Side-chain swaps in a minibinder for an SCP-2 sterol transfer family protein

A lone tyrosine supplies the only aromatic ring in a binding site rich in leucine, isoleucine, valine and methionine. The site belongs to the target, an SCP-2 sterol transfer family protein from Actinocorallia. Its partner is a minibinder of 76 residues in three helices, the first of which makes most of the contact. Structures and binding effects alike are model predictions here, and experiments might show otherwise.

Target sequence: MAKHAFLSAAWLDAVDALRPEWPEPPAELAGLLINLIVKGGPDGDVQVHTNSGVVARGLDASATTTVTVPFEVAERLYVKNDPSLVMTAIMSGDLTIEGDSAQVMALIGVQGEPTAEQLAFQRKIQDLTA

Starting binder: SNNGIMTIYTIIATIVILVIAVEPVMKNGLTISEEETREFLKKVKEKLKKIKDPEESFKEVQKLSDETVEELKKKQ

Structure prediction before any mutation:
């Protein structure tokens, strides 16, 4: 199976190709609309948004919250579950959250054990990631 | 590597929690180490297991942040 660098163009294409297999998002995410900008990835900046738990490419002009994060910070979190760079990035101004605190509160409260479908999907994404 | 839709929300949630926590730290002119950050996140994770209400979760994060600021003041 071909593997792609995290958040590369090829990685994003591979994740999108799995769309028929994407698990149902948690109901708690209904109405949650957040833009995410990841700066400095292998193929440049990545702009995505999440709407009610469904991730799509591009920014949504209706979103009132935008998170900007350096690629190295996102990769360390995602690949190694390691938040060690986050505080430095916040203090330097490289990591920012702009906008509505109500969206932030809703996101904090989403905690749960993954379903079997979510775990199976996570494995497929892992198989695609270098 | 657990990079599904759930993983993206976990990343964003962690970032949000730390932004909430770092504001009072920076406002008080304090610094926080990587180990202190991990300890804070561990406390947050344990406390939020018992909370379903998002507003209550946010208030709990603020409370833990204020407690962390007080601990940092004693060290510095």
């Amino acid at each position: 199976m071909a593997k792609h660098a995290f958040l590369s163009a090829a990685w994003l294409d591979a994740v999108d190709a799995l769309r028929p297999e994407w698990p149902e998002p948690p109901a708690e995410l209904a109405g949650l609309l957040i833009n995410l900008i990841v700066k400095g990835g292998p193929d440049g900046d990545v702009q995505v948004h999440t709407n009610s738990g469904v991730v799509a490419r591009g920014l949504d002009a209706s979103a009132t919250t935008t998170v900007t994060v350096p690629f190295e910070v996102a990769e360390r979190l995602y690949v190694k579950n390691d938040p060690s760079l986050v505080m430095t990035a916040i203090m330097s101004g490289d990591l920012t959250i702009e906008g509505d605190s109500a969206q932030v509160m809703a996101l904090i409260g989403v905690q749960g054990e993954p379903t079997a479908e979510q775990l199976a999907f996570q494995r497929k994404i892992q198989d695609l990631t270098a | 590597s657990n990079n599904g839709i759930m993983t993206i929300y976990t990343i964003i949630a962690t970032i949000v929690i730390l932004v909430i926590a770092v504001e009072p730290v920076m406002k008080n002119g304090l610094t926080i180490s990587e180990e202190e950050t991990r300890e804070f996140l561990k406390k947050v994770k344990e406390k939020l297991k018992k909370i379903k209400d998002p507003e209550e979760s946010f208030k709990e994060v603020q409370k833990l942040s204020d407690e962390t600021v007080e601990e940092l003041k004693k060290k510095q």

Each variant is built on the best design so far, and its swaps are carried forward only if predicted binding improves. Swaps always refer to binder residues.

(1) N3→G removes the side chain from a residue in the binder's N-terminal loop that has no lasting contact with the target. Per the model, binding moves neither up nor down relative to the starting design. Glycine finds no partner either, so there is probably little here to lose.

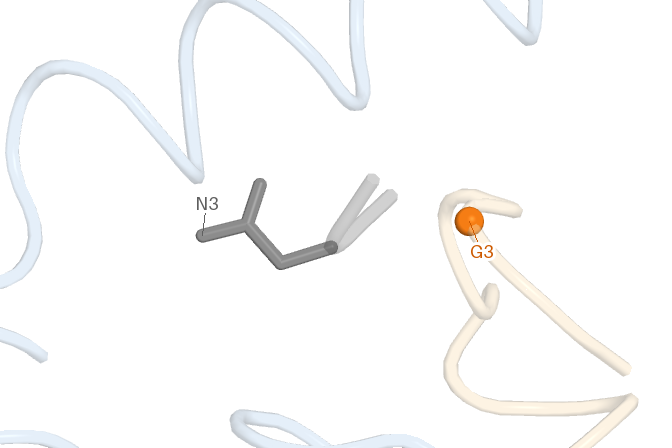
N3→G, with the old binder overlaid on the new pose, the old side chain gray and the new residue orange; target residues, blue in close-ups, are too distant to be drawn here. In every panel, a dashed line is a polar contact in that particular model; the text goes by what most predictions agree on, which may be fewer bonds.

(2) V22→L enlarges a first-helix residue that rests against the target's M87, I90 and M91. With this swap in place, the binder is predicted to roughly match the starting design. Leucine keeps only M87. Contacts appear elsewhere, including binder M6 with target Y78 and binder I12 with target L36, and these may offset the local loss.

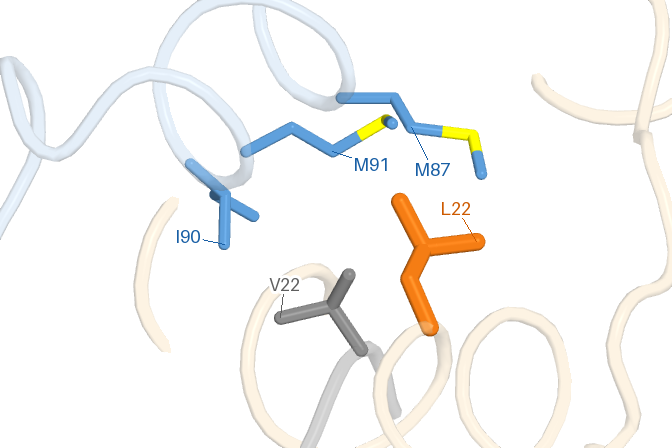
V22→L beside the target's M87, I90 and M91.

(3) N3→M puts a long, flexible, nonpolar side chain in place of the unengaged loop asparagine. Benchmarked against the starting design, the variant ranks about equally for predicted binding. Methionine does not settle on the target, which probably explains the tie, although binder I15 picks up target V67.

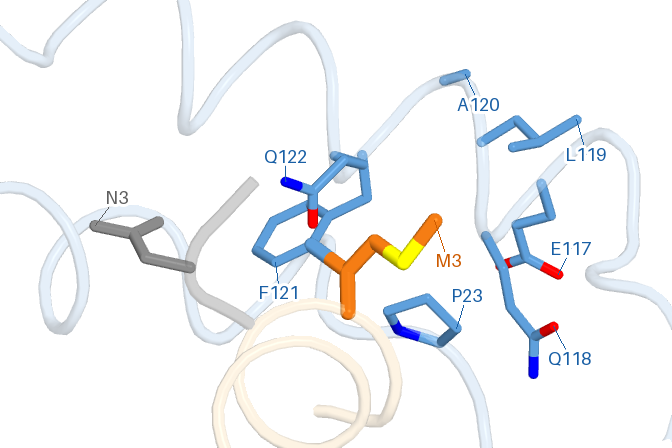
N3→M, with the old binder overlaid on the new pose, near the target's P23 and E117 through Q122.

(4) I20→L/V22→L changes two first-helix residues: I20 touches target I108, and V22 touches target M87, I90 and M91. For this variant, we would expect binding on par with the starting design, which remains the best design so far. L20 lets go of the target and L22 again keeps only M87. Binder M26 now reaches target M87 and I90, perhaps compensating on the same nonpolar patch.

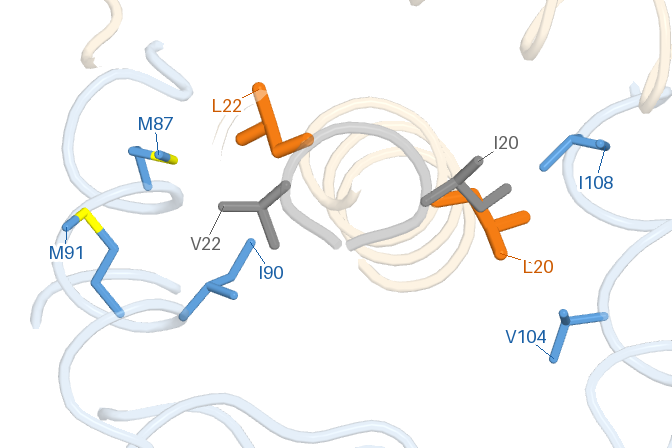
I20→L/V22→L with the target's M87, I90, M91, V104 and I108.

(5) I12→L moves the branch point of a first-helix side chain that lies against target L107. Per the model, binding moves upward relative to the starting design, and the swap is carried forward. Leucine keeps L107 and adds V67 on a target strand, while binder V16 also meets L107. Since the two side chains are isomers, the gain probably comes from how their shapes fit in this setting.

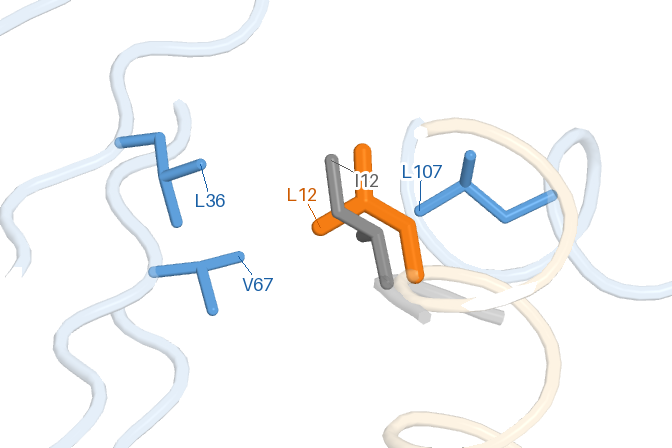
I12→L among the target's L36, V67 and L107.

(6) V22→L, now on the binder carrying L12, replaces a valine that still touches target M87, I90 and M91. With this swap in place, the binder is predicted to underperform the best design so far, so valine stays. Leucine once more gives up I90 and M91, which suggests an awkward fit. The same loss is tolerated in variants 2 and 4, however, and the contacts do not explain the difference.

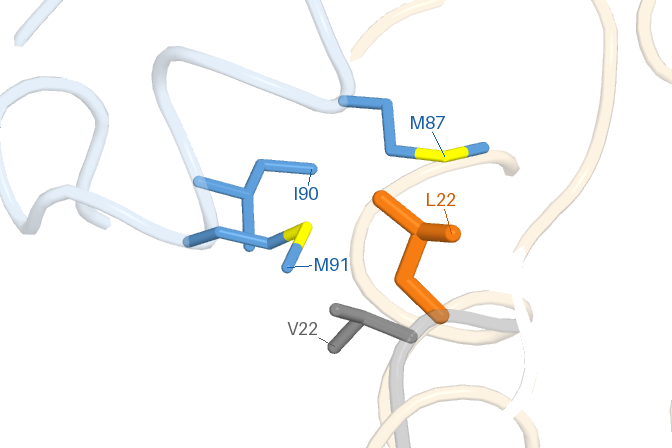
V22→L next to the target's M87, I90 and M91.

(7) I15→M puts an unbranched chain in the middle of the first helix, where isoleucine meets target L77, L95 and I97. Set against the best design so far, the variant ranks about equally for computed binding, and I15 is retained. Methionine holds L77 and L95 and trades I97 for target V69, apparently an even exchange of nonpolar contact.

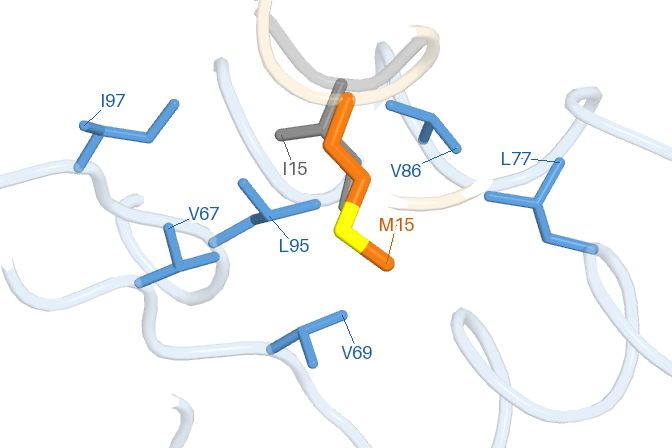
I15→M surrounded by the target's V67, V69, L77, V86, L95 and I97.

(8) I11→A trims to a methyl group the first-helix side chain that touches target L77 and the site's tyrosine, Y78. For this variant, we would expect far stronger binding than for the best design so far, and the swap is kept. Alanine retains only L77, but nearby binder residues gain partners: T7 meets target P114, I8 meets target G53, and T14 meets target L77. Some contacts lapse, including binder L12 with target V67. A plausible reading is that the branched isoleucine props the helix away from the target, whereas alanine, which also favors helix formation, lets it settle.

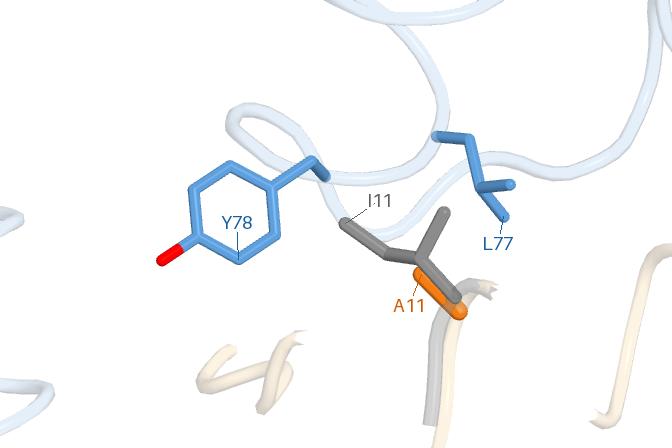
I11→A facing the target's L77 and Y78.

(9) T37→I makes a second-helix position nonpolar, where threonine only grazes target M87. Modelled binding moves neither up nor down from that of the best design so far, and T37 stays. Isoleucine leans on target P83, and binder I20 and F58 gain target I108, but binder V22 and I32 lose M87. The gains and losses seem to cancel.

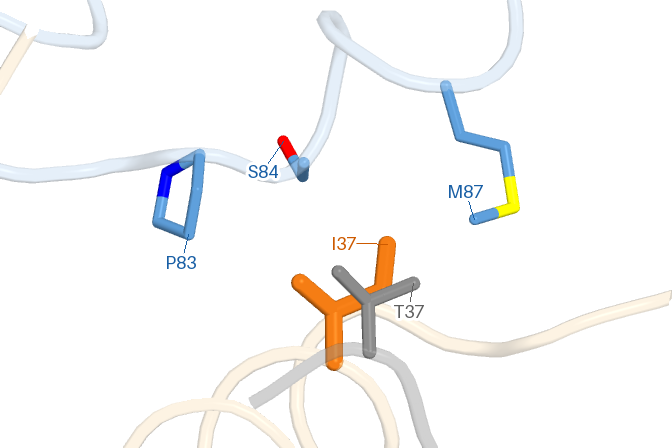
T37→I near the target's P83, S84 and M87.

(10) T7→F/V22→A enlarges a loop residue that touches target P114 and shrinks the helix residue that touches target M87, I90 and M91. With both swaps in place, the binder is predicted to outperform the best design so far, and both are carried forward. F7 lies against target Q118 and Q122, while A22 keeps M87 and I90. Binder I5 leaves target R123 for Y78, V79 and Q126. The broad ring may help seat the loop along the glutamines' helix, but neither swap is tested alone, so neither can claim the gain.

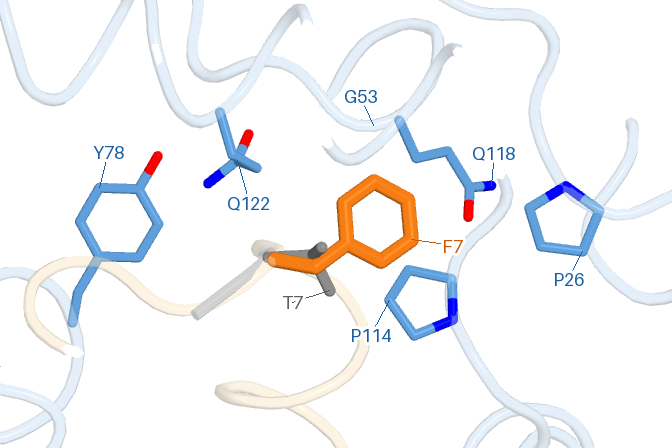
T7→F with the target's P26, G53, Y78, P114, Q118 and Q122.

(11) N2→D adds a negative charge near the binder's N-terminus, where asparagine has no regular partner on the target. Compared with the best design so far, the variant ranks about equally for predicted binding and is set aside. Aspartate is just as unengaged, so its charge presumably faces solvent.

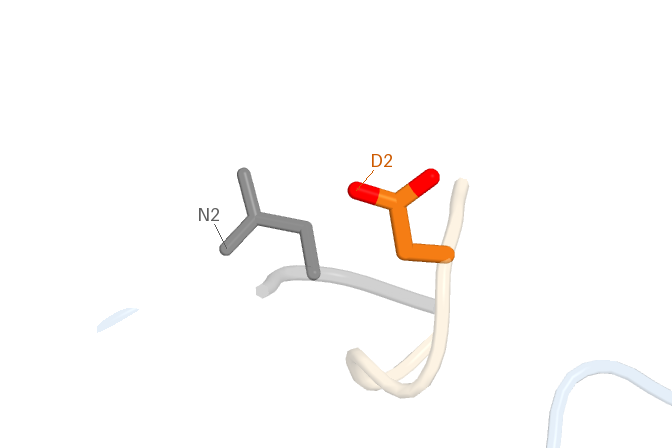
N2→D, with the old binder overlaid on the new pose and no target residue near enough to draw.

(12) L18→R brings a positive charge to a first-helix position in contact with target V86 and M87. We would expect this variant to bind far more weakly than the best design so far, so leucine stays. Arginine still touches both residues and reaches target P83, but binder I8, A22 and V25 lose target G53, I90 and M91, respectively. The likely cost is stripping water from a charged group against a nonpolar surface, with no salt bridge in return.

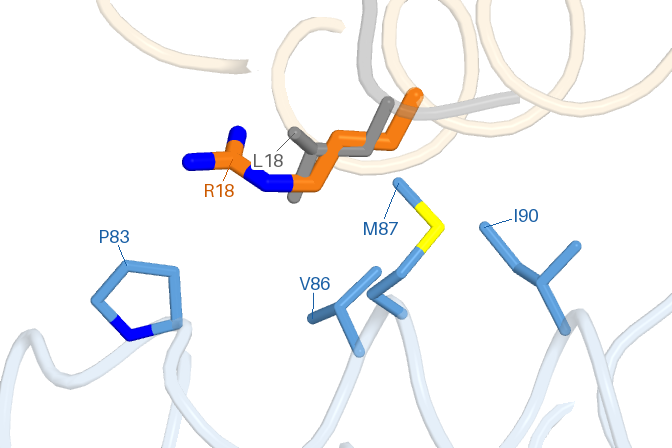
L18→R against the target's P83, V86, M87 and I90.

(13) M26→R places arginine toward the end of the first helix, where methionine touches target M91. Per the model, binding holds about level with the best design so far, and M26 is retained. Arginine keeps the M91 contact, although binder A22 loses target I90 and binder V25 loses M91. This position probably lies near enough to the rim for the charged tip to stay in water.

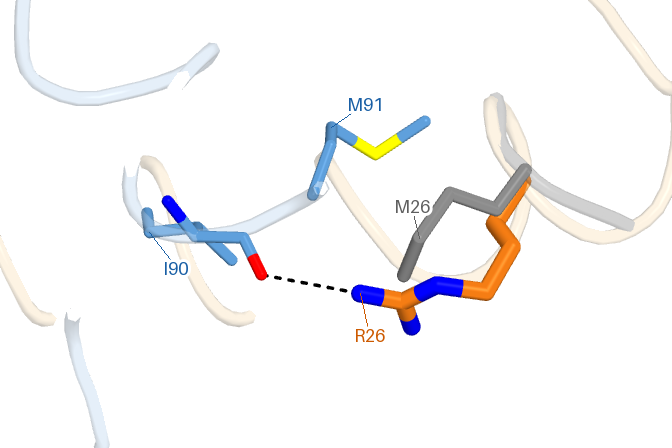
M26→R beside the target's I90 and M91.

(14) N3→L/Y9→L replaces the free loop asparagine and a first-helix tyrosine that touches target P26, L29, L32 and G53 and forms a hydrogen bond to the G53 backbone. With these swaps in place, the binder is predicted to underperform the best design so far, and neither is kept. The pose shifts: L3 meets target V15 and V55, forming a backbone hydrogen bond with the latter, while L9 keeps only L29. Binder I5 loses target V79, Q126 and T129. Losing the tyrosine's ring and hydroxyl is a plausible cause, but it cannot be separated from the change in the loop.

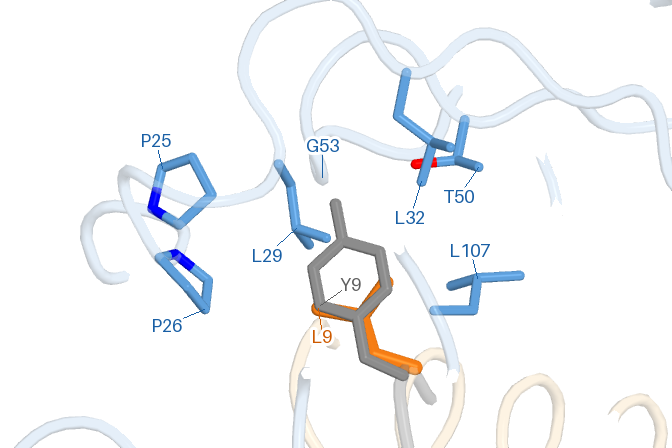
Y9→L among target residues including P26, L29, L32 and G53.

(15) N2→L/V19→L puts leucine at a loop position with no stable contact and at a first-helix position that touches target I90 and I97. Benchmarked against the best design so far, the variant ranks about equally for computed binding and is not carried forward. L2 finds target L119 and Q122, L19 keeps the valine's partners, and binder I15 loses I97. The added bulk may redistribute contact without improving the overall fit.

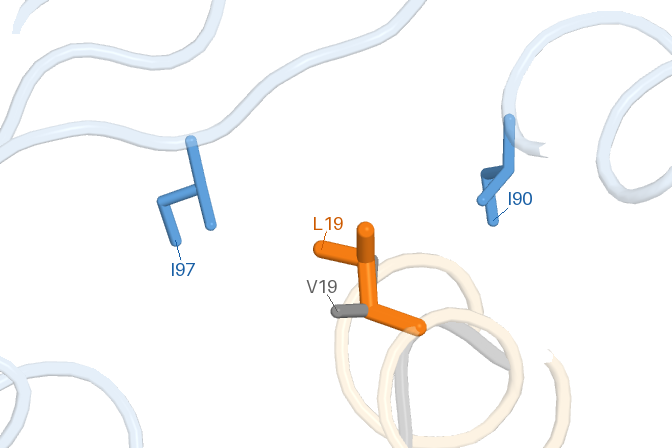
V19→L with the target's I90 and I97.

(16) L41→I/V61→W alters the two supporting helices, where L41 rests on target P83 and V61 only brushes target I108. For this variant, we would expect far weaker binding than for the best design so far, and both swaps are dropped. I41 keeps P83, while W61 has no lasting target contact. Farther off, binder I5, I8 and I15 lose target V79, G53 and I97, respectively. The bulky tryptophan, the altered branching at position 41, or both may disturb how the binder's helices fit together.

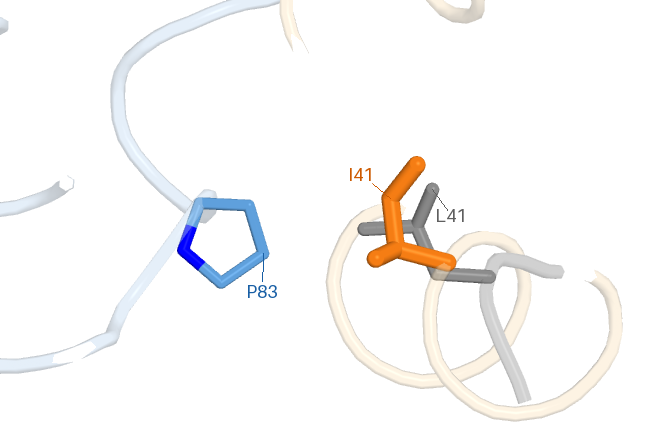
L41→I next to the target's P83.

(17) M6→L changes a loop residue that touches target L77, Y78 and N81, and whose backbone forms hydrogen bonds with the Y78 backbone and with target Q122. Per the model, binding moves downward relative to the best design so far, so methionine stays. Leucine only skims Y78 and Q122, the hydrogen bonds are gone, and binder I5 loses target Y78 and T129. Methionine's slender, flexible chain probably lets the loop lie closer than a forked side chain allows.

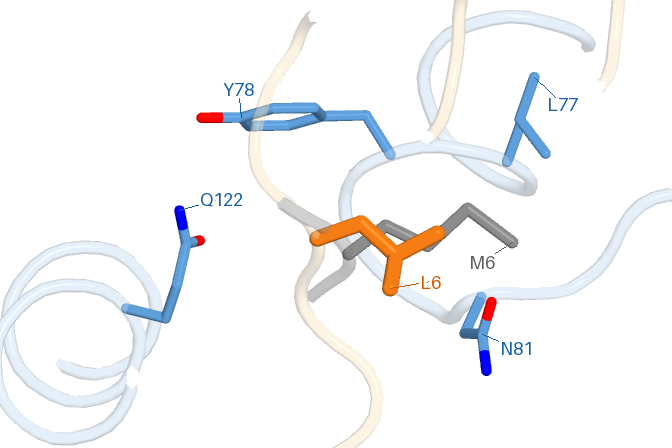
M6→L near the target's L77, Y78, N81 and Q122.

(18) E34→D shortens an acidic second-helix side chain that touches target S84. With this swap in place, the binder is predicted to roughly match the best design so far, and E34 stays. Aspartate preserves both the charge and the S84 contact, so the extra reach of glutamate seems unimportant.

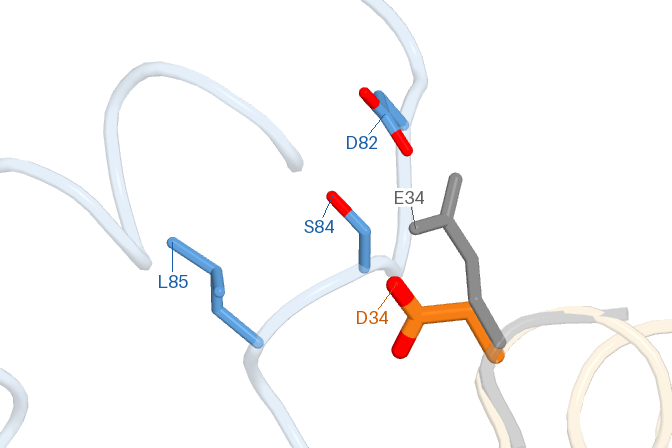
E34→D beside the target's D82, S84 and L85.

(19) L12→I restores the starting residue at a position where leucine now touches only target L107. Set against the best design so far, the variant ranks about equally for predicted binding, and L12 is retained. Isoleucine keeps L107 and adds target L36 and T50, while binder Y9 trades target P26 for V110. Leucine's advantage in variant 5 thus appears to depend on its surroundings, perhaps because the helix sits differently after the intervening swaps.

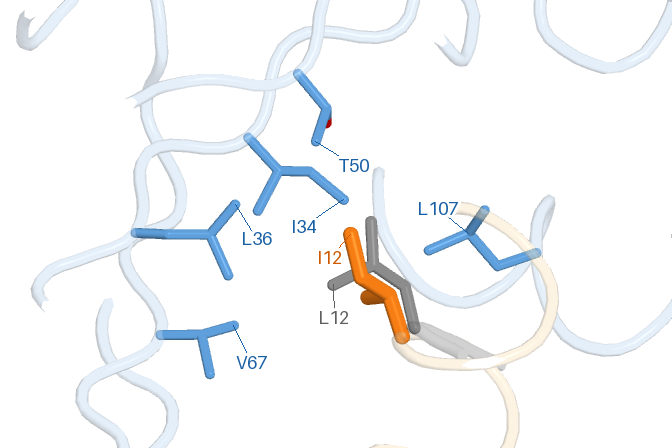
L12→I among the target's I34, L36, T50, V67 and L107.

The best design overall is variant 10, which differs from the start by T7→F/I11→A/L12 in place of I12/V22→A. It ranks far above the starting design for predicted binding, and its interface is modelled with confidence.

Final binder: SNNGIMFIYTALATIVILVIAAEPVMKNGLTISEEETREFLKKVKEKLKKIKDPEESFKEVQKLSDETVEELKKKQ

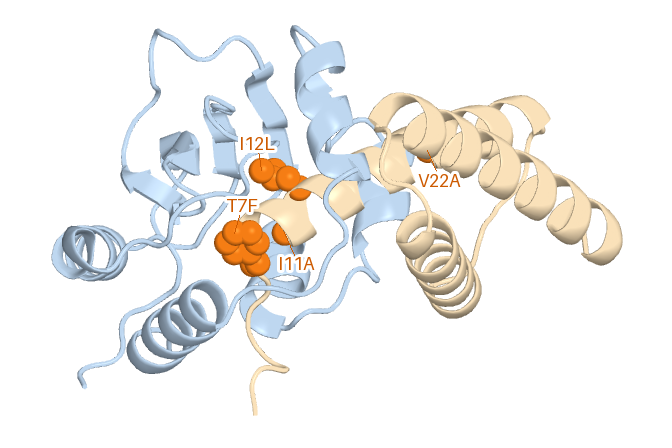
The whole final complex, with the target pale blue, the binder pale orange and the side chains that differ from the start as orange spheres.

The predictions favor a binder whose first helix presents a nonpolar face of well-matched size. Binder L12, I15, V16, L18 and V19 cover the target's aliphatic surface, including L77, V86, I90, I97, V104 and L107, and similar nonpolar residues are tolerated at positions 12, 15 and 19. The clearest preference is for alanine over isoleucine at position 11, opposite target L77 and Y78. Position 22 accommodates valine or alanine, while leucine there never helps.

Around the target's tyrosine, the predictions favor a closely seated binder loop, with I5, an unbranched methionine at position 6 and, on the evidence of a paired swap, phenylalanine at position 7. Binder Y9, hydrogen-bonded to target G53, also seems worth keeping. From the second helix, R38 forms a salt bridge with target D82, though no variant tests it. The swaps tried alone at binder positions 2, 3, 26, 34 and 37 make little predicted difference. The changes the predictions advise against are arginine at position 18, leucine at position 6, and the pairs N3→L/Y9→L and L41→I/V61→W.